The target is a putative SegE-like GIY-YIG endonuclease domain protein from Gammaproteobacteria: MEAWQYNEDWSEEELTNGSYVGFVYLFQFEDNTSYIGSKQMYKRVKDIKKLKDSSIENGWREYSSSSKIVNSKIQEGLNYTRTILWAFPTMKETLFVETALIINEGLKTGNLNLAVMHKARLPSGKDAVRIRGILQSLYEILN

The starting binder is a nanobody, numbered sequentially along its chain: DVQLQASGGGSVQAGGSLRLSCVASQNIFDNAYSGWYRQVPGSQRERVALIYDDSTAYAGSVEGRFTISRDNAKNSIYLQMNNLKPEDSAVYYCRAITAGAYWGQGTQVTVSS

Predicted starting complex, target first:
């Protein structure tokens, strides 16, 4: 399993300092295919306000995706990278941003995402301002 | 670009109080996950207190002694630290998480027995 790479200003130290509970990621394979996903970092912790010293990691360090296609390509031995793109204080935000990225990337040639799997109300007020800014940054990185 | 300026650190005896301040160069705290983190040498920065909207959260070791607050008119957050203990000695950093993630410079808190 290839080690996680981190988008520009991200690092394992930043990811694990108590500020985040979930992240969105990108798999890229040598055959020019790609996949967008997300991962909850701590078992049963969906909001940073509930993160405690006793919270247990949710296997994110070795995580390869729930996608059968992604896992099949890894088992076949294709070279790949896996990159943590952005992390979030709530799983609600994590899943919303994953959905937006899948929509933006999923119509491109070579993307392996098959469906949008999360139902959500649109964020409003302060949440909308913050999430819109994050999406703008991610679109610049991915486009 | 947003800049955060932390201040209010210093030396106090155990049982004393300090108030940390963090001023942002822009109106950012109204829609940010904001907080205070601390670091002792050789350790990772660890969350002490968090505020978002009207909700707050604290590390167990400081609950009941520390209070985080926000003043949007002054573009500031604060950490009132009461009943200080030697184990509270650390460099304290303020933070805002919005579309970007911003750190203030550290301010040293030293508590002597």
């Amino acid at each position: 399993m290839e080690a996680w790479q981190y988008n520009e200003d991200w690092s394992e130290e930043e990811l694990t300092n108590g500020s985040y509970v979930g992240f969105v990621y990108l798999f890229q394979f040598e055959d020019n295919t790609s996949y967008i996903g997300s991962k909850q970092m701590y078992k049963r912790v969906k909001d940073i306000k509930k993160l405690k010293d006793s919270s247990i990691e949710n296997g994110w360090r070795e995580y390869s995706s729930s996608s059968k296609i992604v896992n099949s390509k890894i088992q076949e031995g294709l070279n790949y990278t896996r990159t943590i793109l952005w992390a979030f204080p709530t799983m609600k935000e994590t899943l919303f941003v994953e959905t937006a990225l899948i929509i933006n990337e999923g119509l491109k040639t070579g993307n392996l995402n098959l469906a949008v799997m999360h139902k959500a109300r649109l964020p409003s007020g302060k949440d909308a301002v913050r999430i819109r800014g994050i999406l703008q940054s991610l679109y610049e990185i991915l486009n | 670009d947003v800049q955060l300026q932390a201040s209010g650190g210093g030396s106090v005896q155990a049982g004393g109080s300090l108030r940390l301040s963090c001023v942002a160069s822009q109106n950012i705290f109204d829609n940010a996950y904001s907080g205070w983190y601390r670091q002792v040498p050789g350790s990772q920065r660890e969350r002490v207190a968090l505020i978002y909207d009207d909700s707050t959260a604290y590390a167990g070791s400081v609950e009941g002694r520390f209070t985080i607050s926000r003043d949007n008119a002054k573009n500031s957050i604060y950490l009132q630290m009461n009943n200080l203990k030697p184990e509270d000695s650390a460099v304290y950093y303020c933070r805002a998480i919005t579309a970007g993630a911003y750190w203030g410079q550290g301010t040293q808190v030293t508590v002597s027995s």

The site includes an acidic patch at target Glu13 and Glu14, the loop from Asn17 to Tyr20, helical Ile48 and Lys49, and a helix bearing Lys126, Asp127 and Arg130. Every structure and outcome here is a computed prediction, and none comes from an experiment. Edits are always to the binder, and each step is compared with the incumbent, the best design so far.

## Step 1: L50V and R95Y

With L50V and R95Y, predicted binding goes down sharply. In the incumbent, CDR2 Leu50 grazes target Ile48, while CDR3 Arg95 forms a salt bridge with target Glu14 and hydrogen bonds with Ser19 and Tyr20. The variant cannot be placed reliably. Tyrosine's lack of positive charge is a plausible cause, though the edits are not separated.

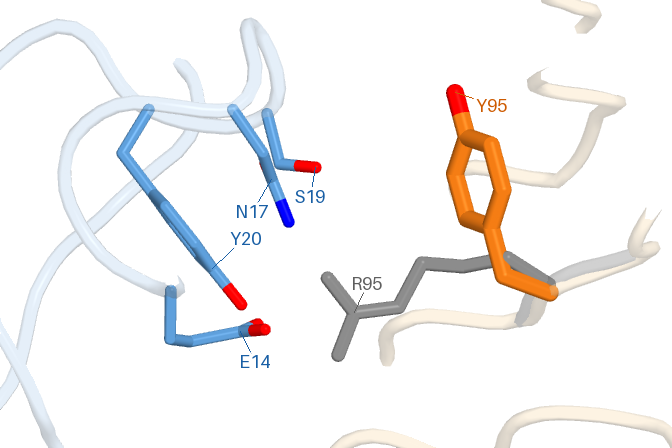
R95Y, laid onto the incumbent's pose near target Glu14, Ser19 and Tyr20, with the old side chain gray, the new one orange and the target blue. Only one of the repeated predictions is pictured each time, with dashes for its possible hydrogen bonds; the description keeps to bonds found in a majority of the models.

## Step 2: Y33F, R95I and T98I

The sequence containing Y33F, R95I and T98I is predicted to bind much more loosely. CDR1 Tyr33 normally lies against target Ile48, Pro89 and Arg130, and CDR3 Thr98 brushes target Arg130 and Ile134. No dependable pose emerges. All three edits remove polar groups, including the charge facing target Glu14.

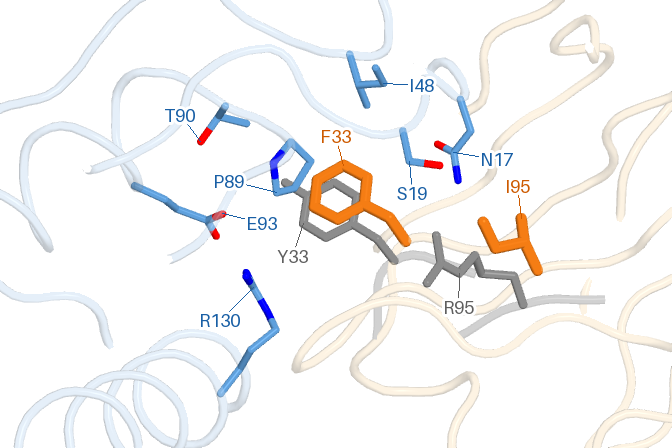
Y33F and R95I, with target Ser19, Ile48, Pro89 and Arg130.

## Step 3: Y52N and A57R

Computed for Y52N and A57R: much weaker binding. In CDR2, Tyr52 hydrogen-bonds to target Asp127 and Arg130, and Ala57 rests against target Lys49. The variant's placement is uncertain. Asparagine may be too short to keep those bonds, and arginine may repel the lysine.

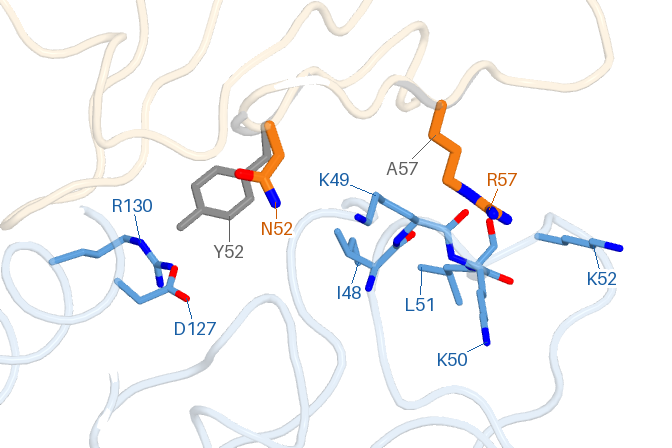
A57R and Y52N, laid onto the incumbent's pose near target Lys49, Asp127 and Arg130.

## Step 4: Y33F, Y52F and T98S

With Y33F, Y52F and T98S, modelled binding goes down. Phe52 loses the hydrogen bonds to target Asp127 and Arg130 and meets Ile48 instead. Phe33 keeps target Pro89 but trades Ile48 and Arg130 for Ser19, while Ser98 remains peripheral. Binder Asp53 also approaches the like-charged target Asp127. The tyrosine hydroxyls may help position these loops.

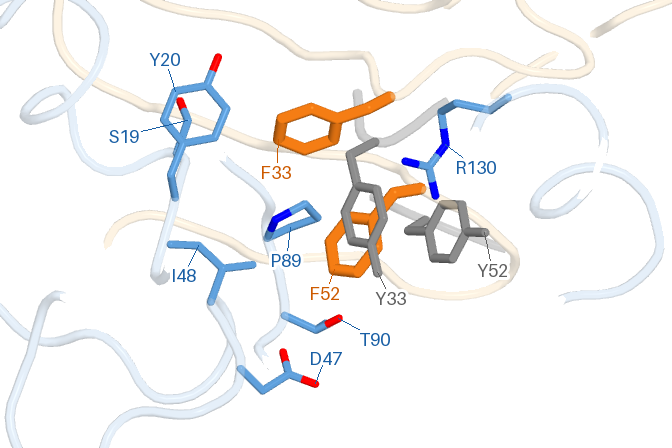
Y33F and Y52F, with target Ser19, Ile48, Pro89 and Arg130.

## Step 5: Y33G, S55Y and R95D

The sequence containing Y33G, S55Y and R95D is expected to bind far more loosely. It has no trustworthy pose, but each edit carries a risk. Glycine removes the ring beside target Pro89, tyrosine adds bulk where CDR2 Ser55 meets target Lys49, and aspartate sets an acid opposite target Glu14.

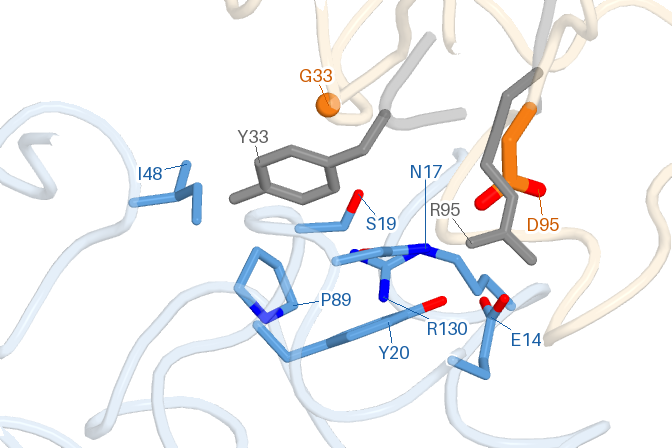
R95D and Y33G, with target Glu14, Tyr20, Ile48 and Pro89.

## Step 6: D30A and A57V

Computed for D30A and A57V: tighter binding. In CDR1, Ala30 gives up the salt bridge to target Lys126 but keeps the backbone hydrogen bond. Val57 still meets target Lys49, and its larger nonpolar surface may suit the lysine's hydrocarbon stem. Either edit could be responsible, and both enter the incumbent.

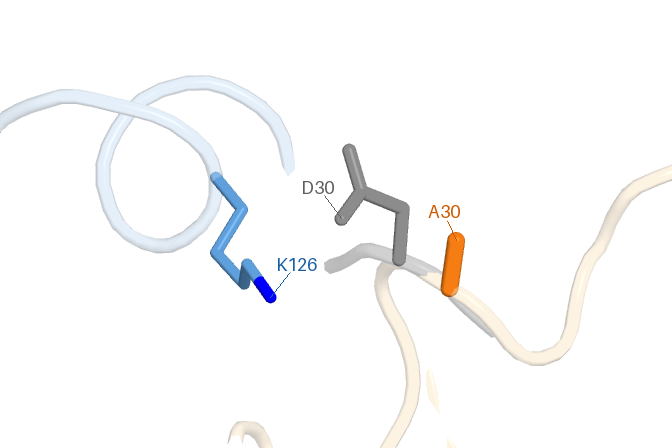
D30A, with target Lys126.

## Step 7: N31D, T98V and A101L

With N31D, T98V and A101L, predicted binding goes up. In CDR3, Ala101 only skimmed target Glu14 and Tyr20, whereas Leu101 sits against Trp10 and Glu14. Binder Trp103, in the framework, gains a hydrogen bond to target Glu14. CDR1 Asp31 stays beside target Lys126, and Val98 makes only light contact. Better filling near the target's tryptophan is an attractive explanation, but the credit cannot be divided. All three edits carry forward.

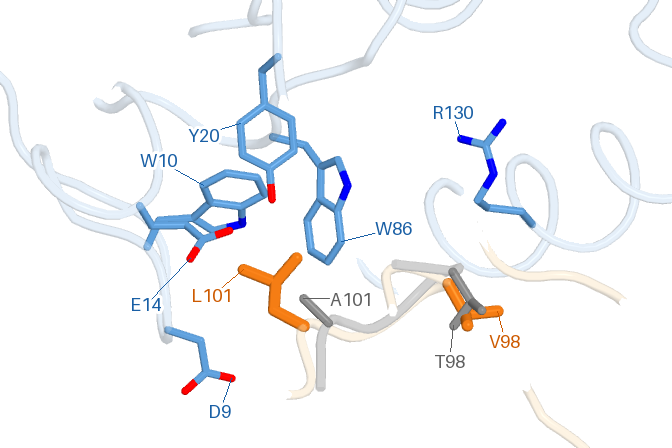
A101L and T98V, with target Trp10, Glu14, Trp86 and Arg130.

## Step 8: Y33F, R95A and I97V

The sequence containing Y33F, R95A and I97V is predicted to bind more loosely. Ala95 makes no lasting contact, giving up the links to target Glu14 and Ser19. CDR3 Val97 shifts from target Tyr20 to Trp86, and Phe33 leaves target Ile48 while reaching Ser19, Tyr20 and Arg130. The new contacts apparently do not repay the losses.

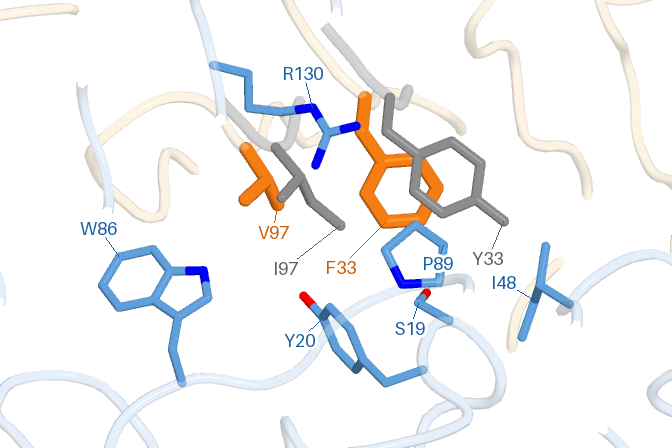
Y33F and I97V, with target Tyr20, Ile48, Trp86 and Pro89.

## Step 9: I97M

Computed for I97M: weaker binding. Methionine keeps isoleucine's contact with target Tyr20 and adds Ser19, but binder Trp103 loses its hydrogen bond to target Glu14. The longer, more flexible side chain may unsettle CDR3, although the local contacts alone do not explain the decline.

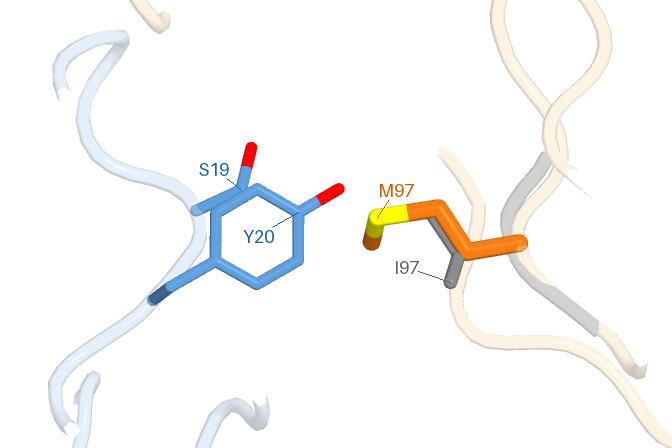
I97M, with target Ser19 and Tyr20.

## Step 10: A30D and L101A

With the reversions A30D and L101A, modelled binding goes down. Asp30 recovers its salt bridge to target Lys126. Ala101, however, loses target Trp10 and scarcely reaches Glu14, and the hydrogen bond from binder Trp103 disappears. This suggests that the leucine is worth more than the restored charge pair.

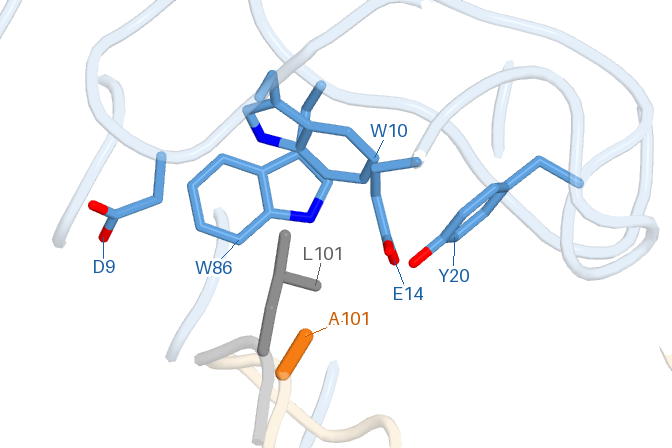
L101A, with target Asp9, Trp10 and Glu14.

## Step 11: Y52F and R95F

The sequence containing Y52F and R95F is expected to bind much more loosely. No reliable complex is found. Phenylalanine can reproduce neither the hydrogen bonding of Tyr52 to the target's Asp127 helix nor the salt bridge from Arg95 to target Glu14, so both flanks of the interface probably suffer.

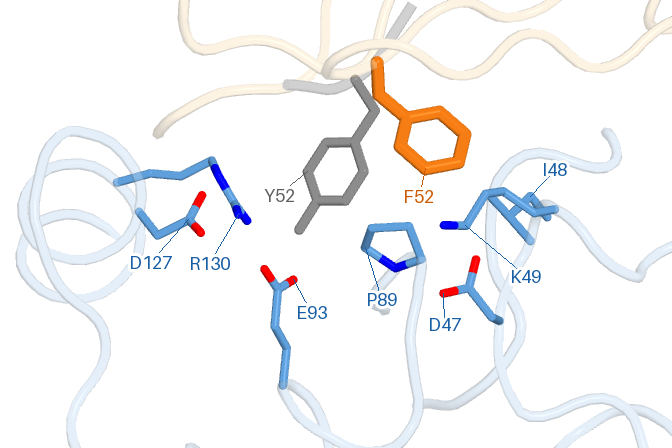
Y52F, with target Ile48, Asp127 and Arg130.

## Step 12: V57K

Computed for V57K: much weaker binding. Valine rested against target Lys49, and this edit alone leaves the pose uncertain. A long, positively charged side chain probably fits poorly beside the target's lysine, which agrees with the arginine variant of step 3.

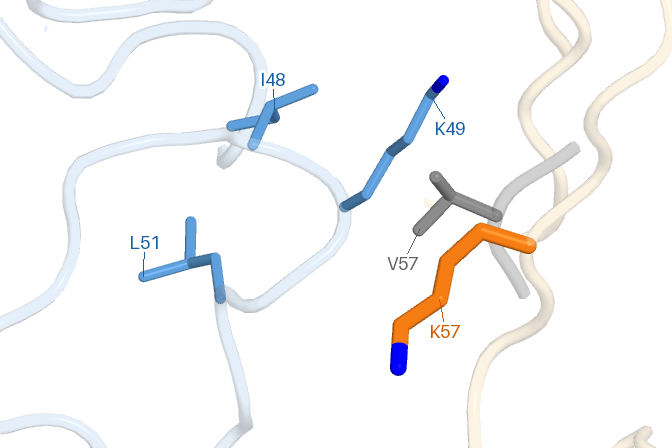
V57K, with target Ile48, Lys49 and Leu51.

## Step 13: S55R, V57S and L101N

With S55R, V57S and L101N, predicted binding goes down steeply. In the incumbent, Ser55 hydrogen-bonds to target Lys49, Val57 lies against it, and Leu101 meets target Trp10. The variant has no convincing placement. It brings positive charge toward the lysine and makes both nonpolar positions polar, any of which could hurt.

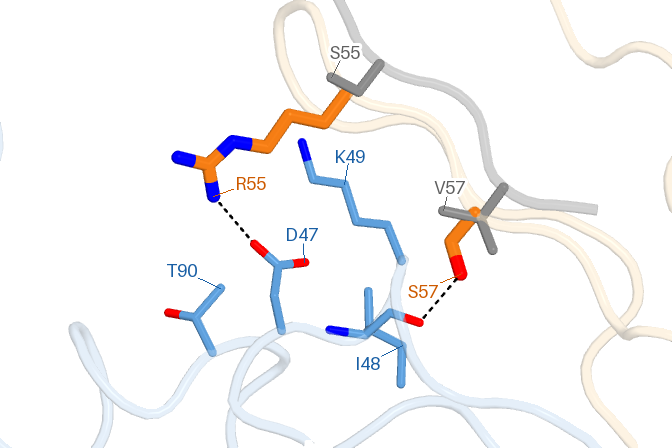
V57S and S55R, with target Asp47, Ile48 and Lys49.

## Step 14: V57E, R95K and L101M

The sequence containing V57E, R95K and L101M is predicted to bind far more loosely, and its pose is unresolved. Glutamate might have paired with target Lys49, and lysine keeps a charge for target Glu14, so matching charges is evidently not enough. Valine's compact shape, arginine's broad hydrogen-bonding head or leucine's fit against target Trp10 may be what is missing.

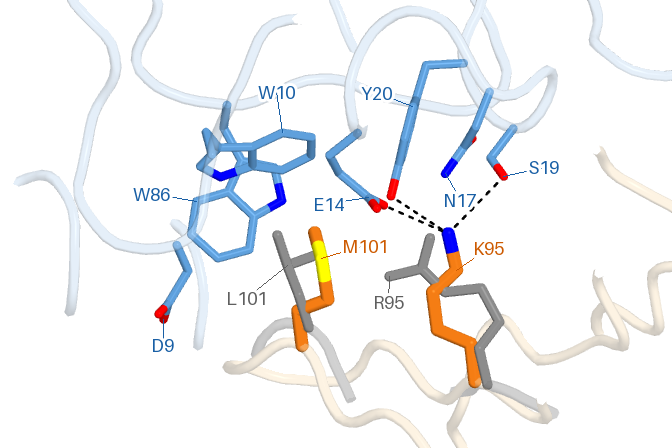
L101M and R95K, with target Trp10, Glu14, Ser19 and Tyr20.

## Step 15: S55D

Computed for S55D: tighter binding. Aspartate stays against target Lys49 and turns serine's hydrogen bond into a salt bridge. Binder Leu50 also settles against target Ile48, while binder Ile97 moves from target Tyr20 to Ser19. A short acid appears to complement the lysine well, and the edit joins the incumbent.

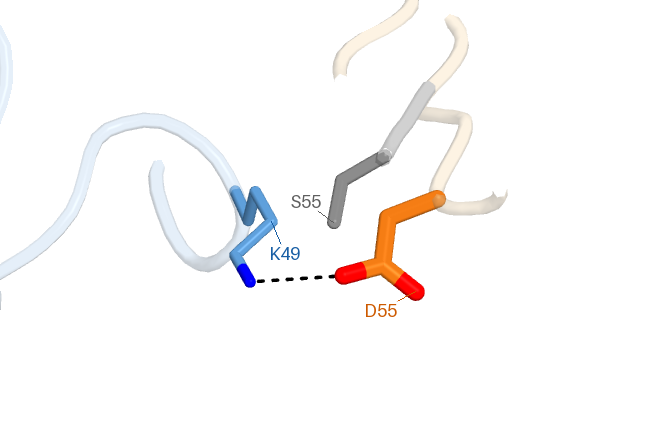
S55D, with target Lys49.

## What the target wants

The best design carries D30A, N31D, S55D, A57V, T98V and A101L. Its interface is modelled with confidence, and its predicted binding is far better than at the start: DVQLQASGGGSVQAGGSLRLSCVASQNIFADAYSGWYRQVPGSQRERVALIYDDDTVYAGSVEGRFTISRDNAKNSIYLQMNNLKPEDSAVYYCRAIVAGLYWGQGTQVTVSS

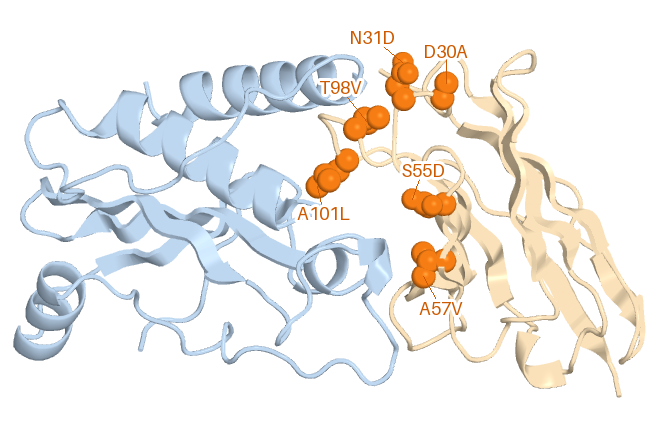
The final complex, with the target pale blue, the binder pale orange and the changed side chains as orange spheres.

Around target Lys49, the predictions favor a short acid at binder position 55 and a small nonpolar residue at 57. Near target Trp10 and Glu14, they favor leucine at 101, with isoleucine preferred to methionine at 97.

They also favor keeping binder Arg95 for target Glu14, Tyr52 for Asp127, and Tyr33 for Ile48 and Pro89. Every variant replacing one of these fares worse, though always with other edits present. Binder Tyr37, Gln44 and Arg47 in the framework, and Asp53 opposite target Lys126, supply polar contacts that are never tested by editing. The salt bridge from binder position 30 appears dispensable.

The predictions argue against positive charge beside target Lys49, against stripping the tyrosine hydroxyls, and against assuming that lysine can stand in for binder Arg95.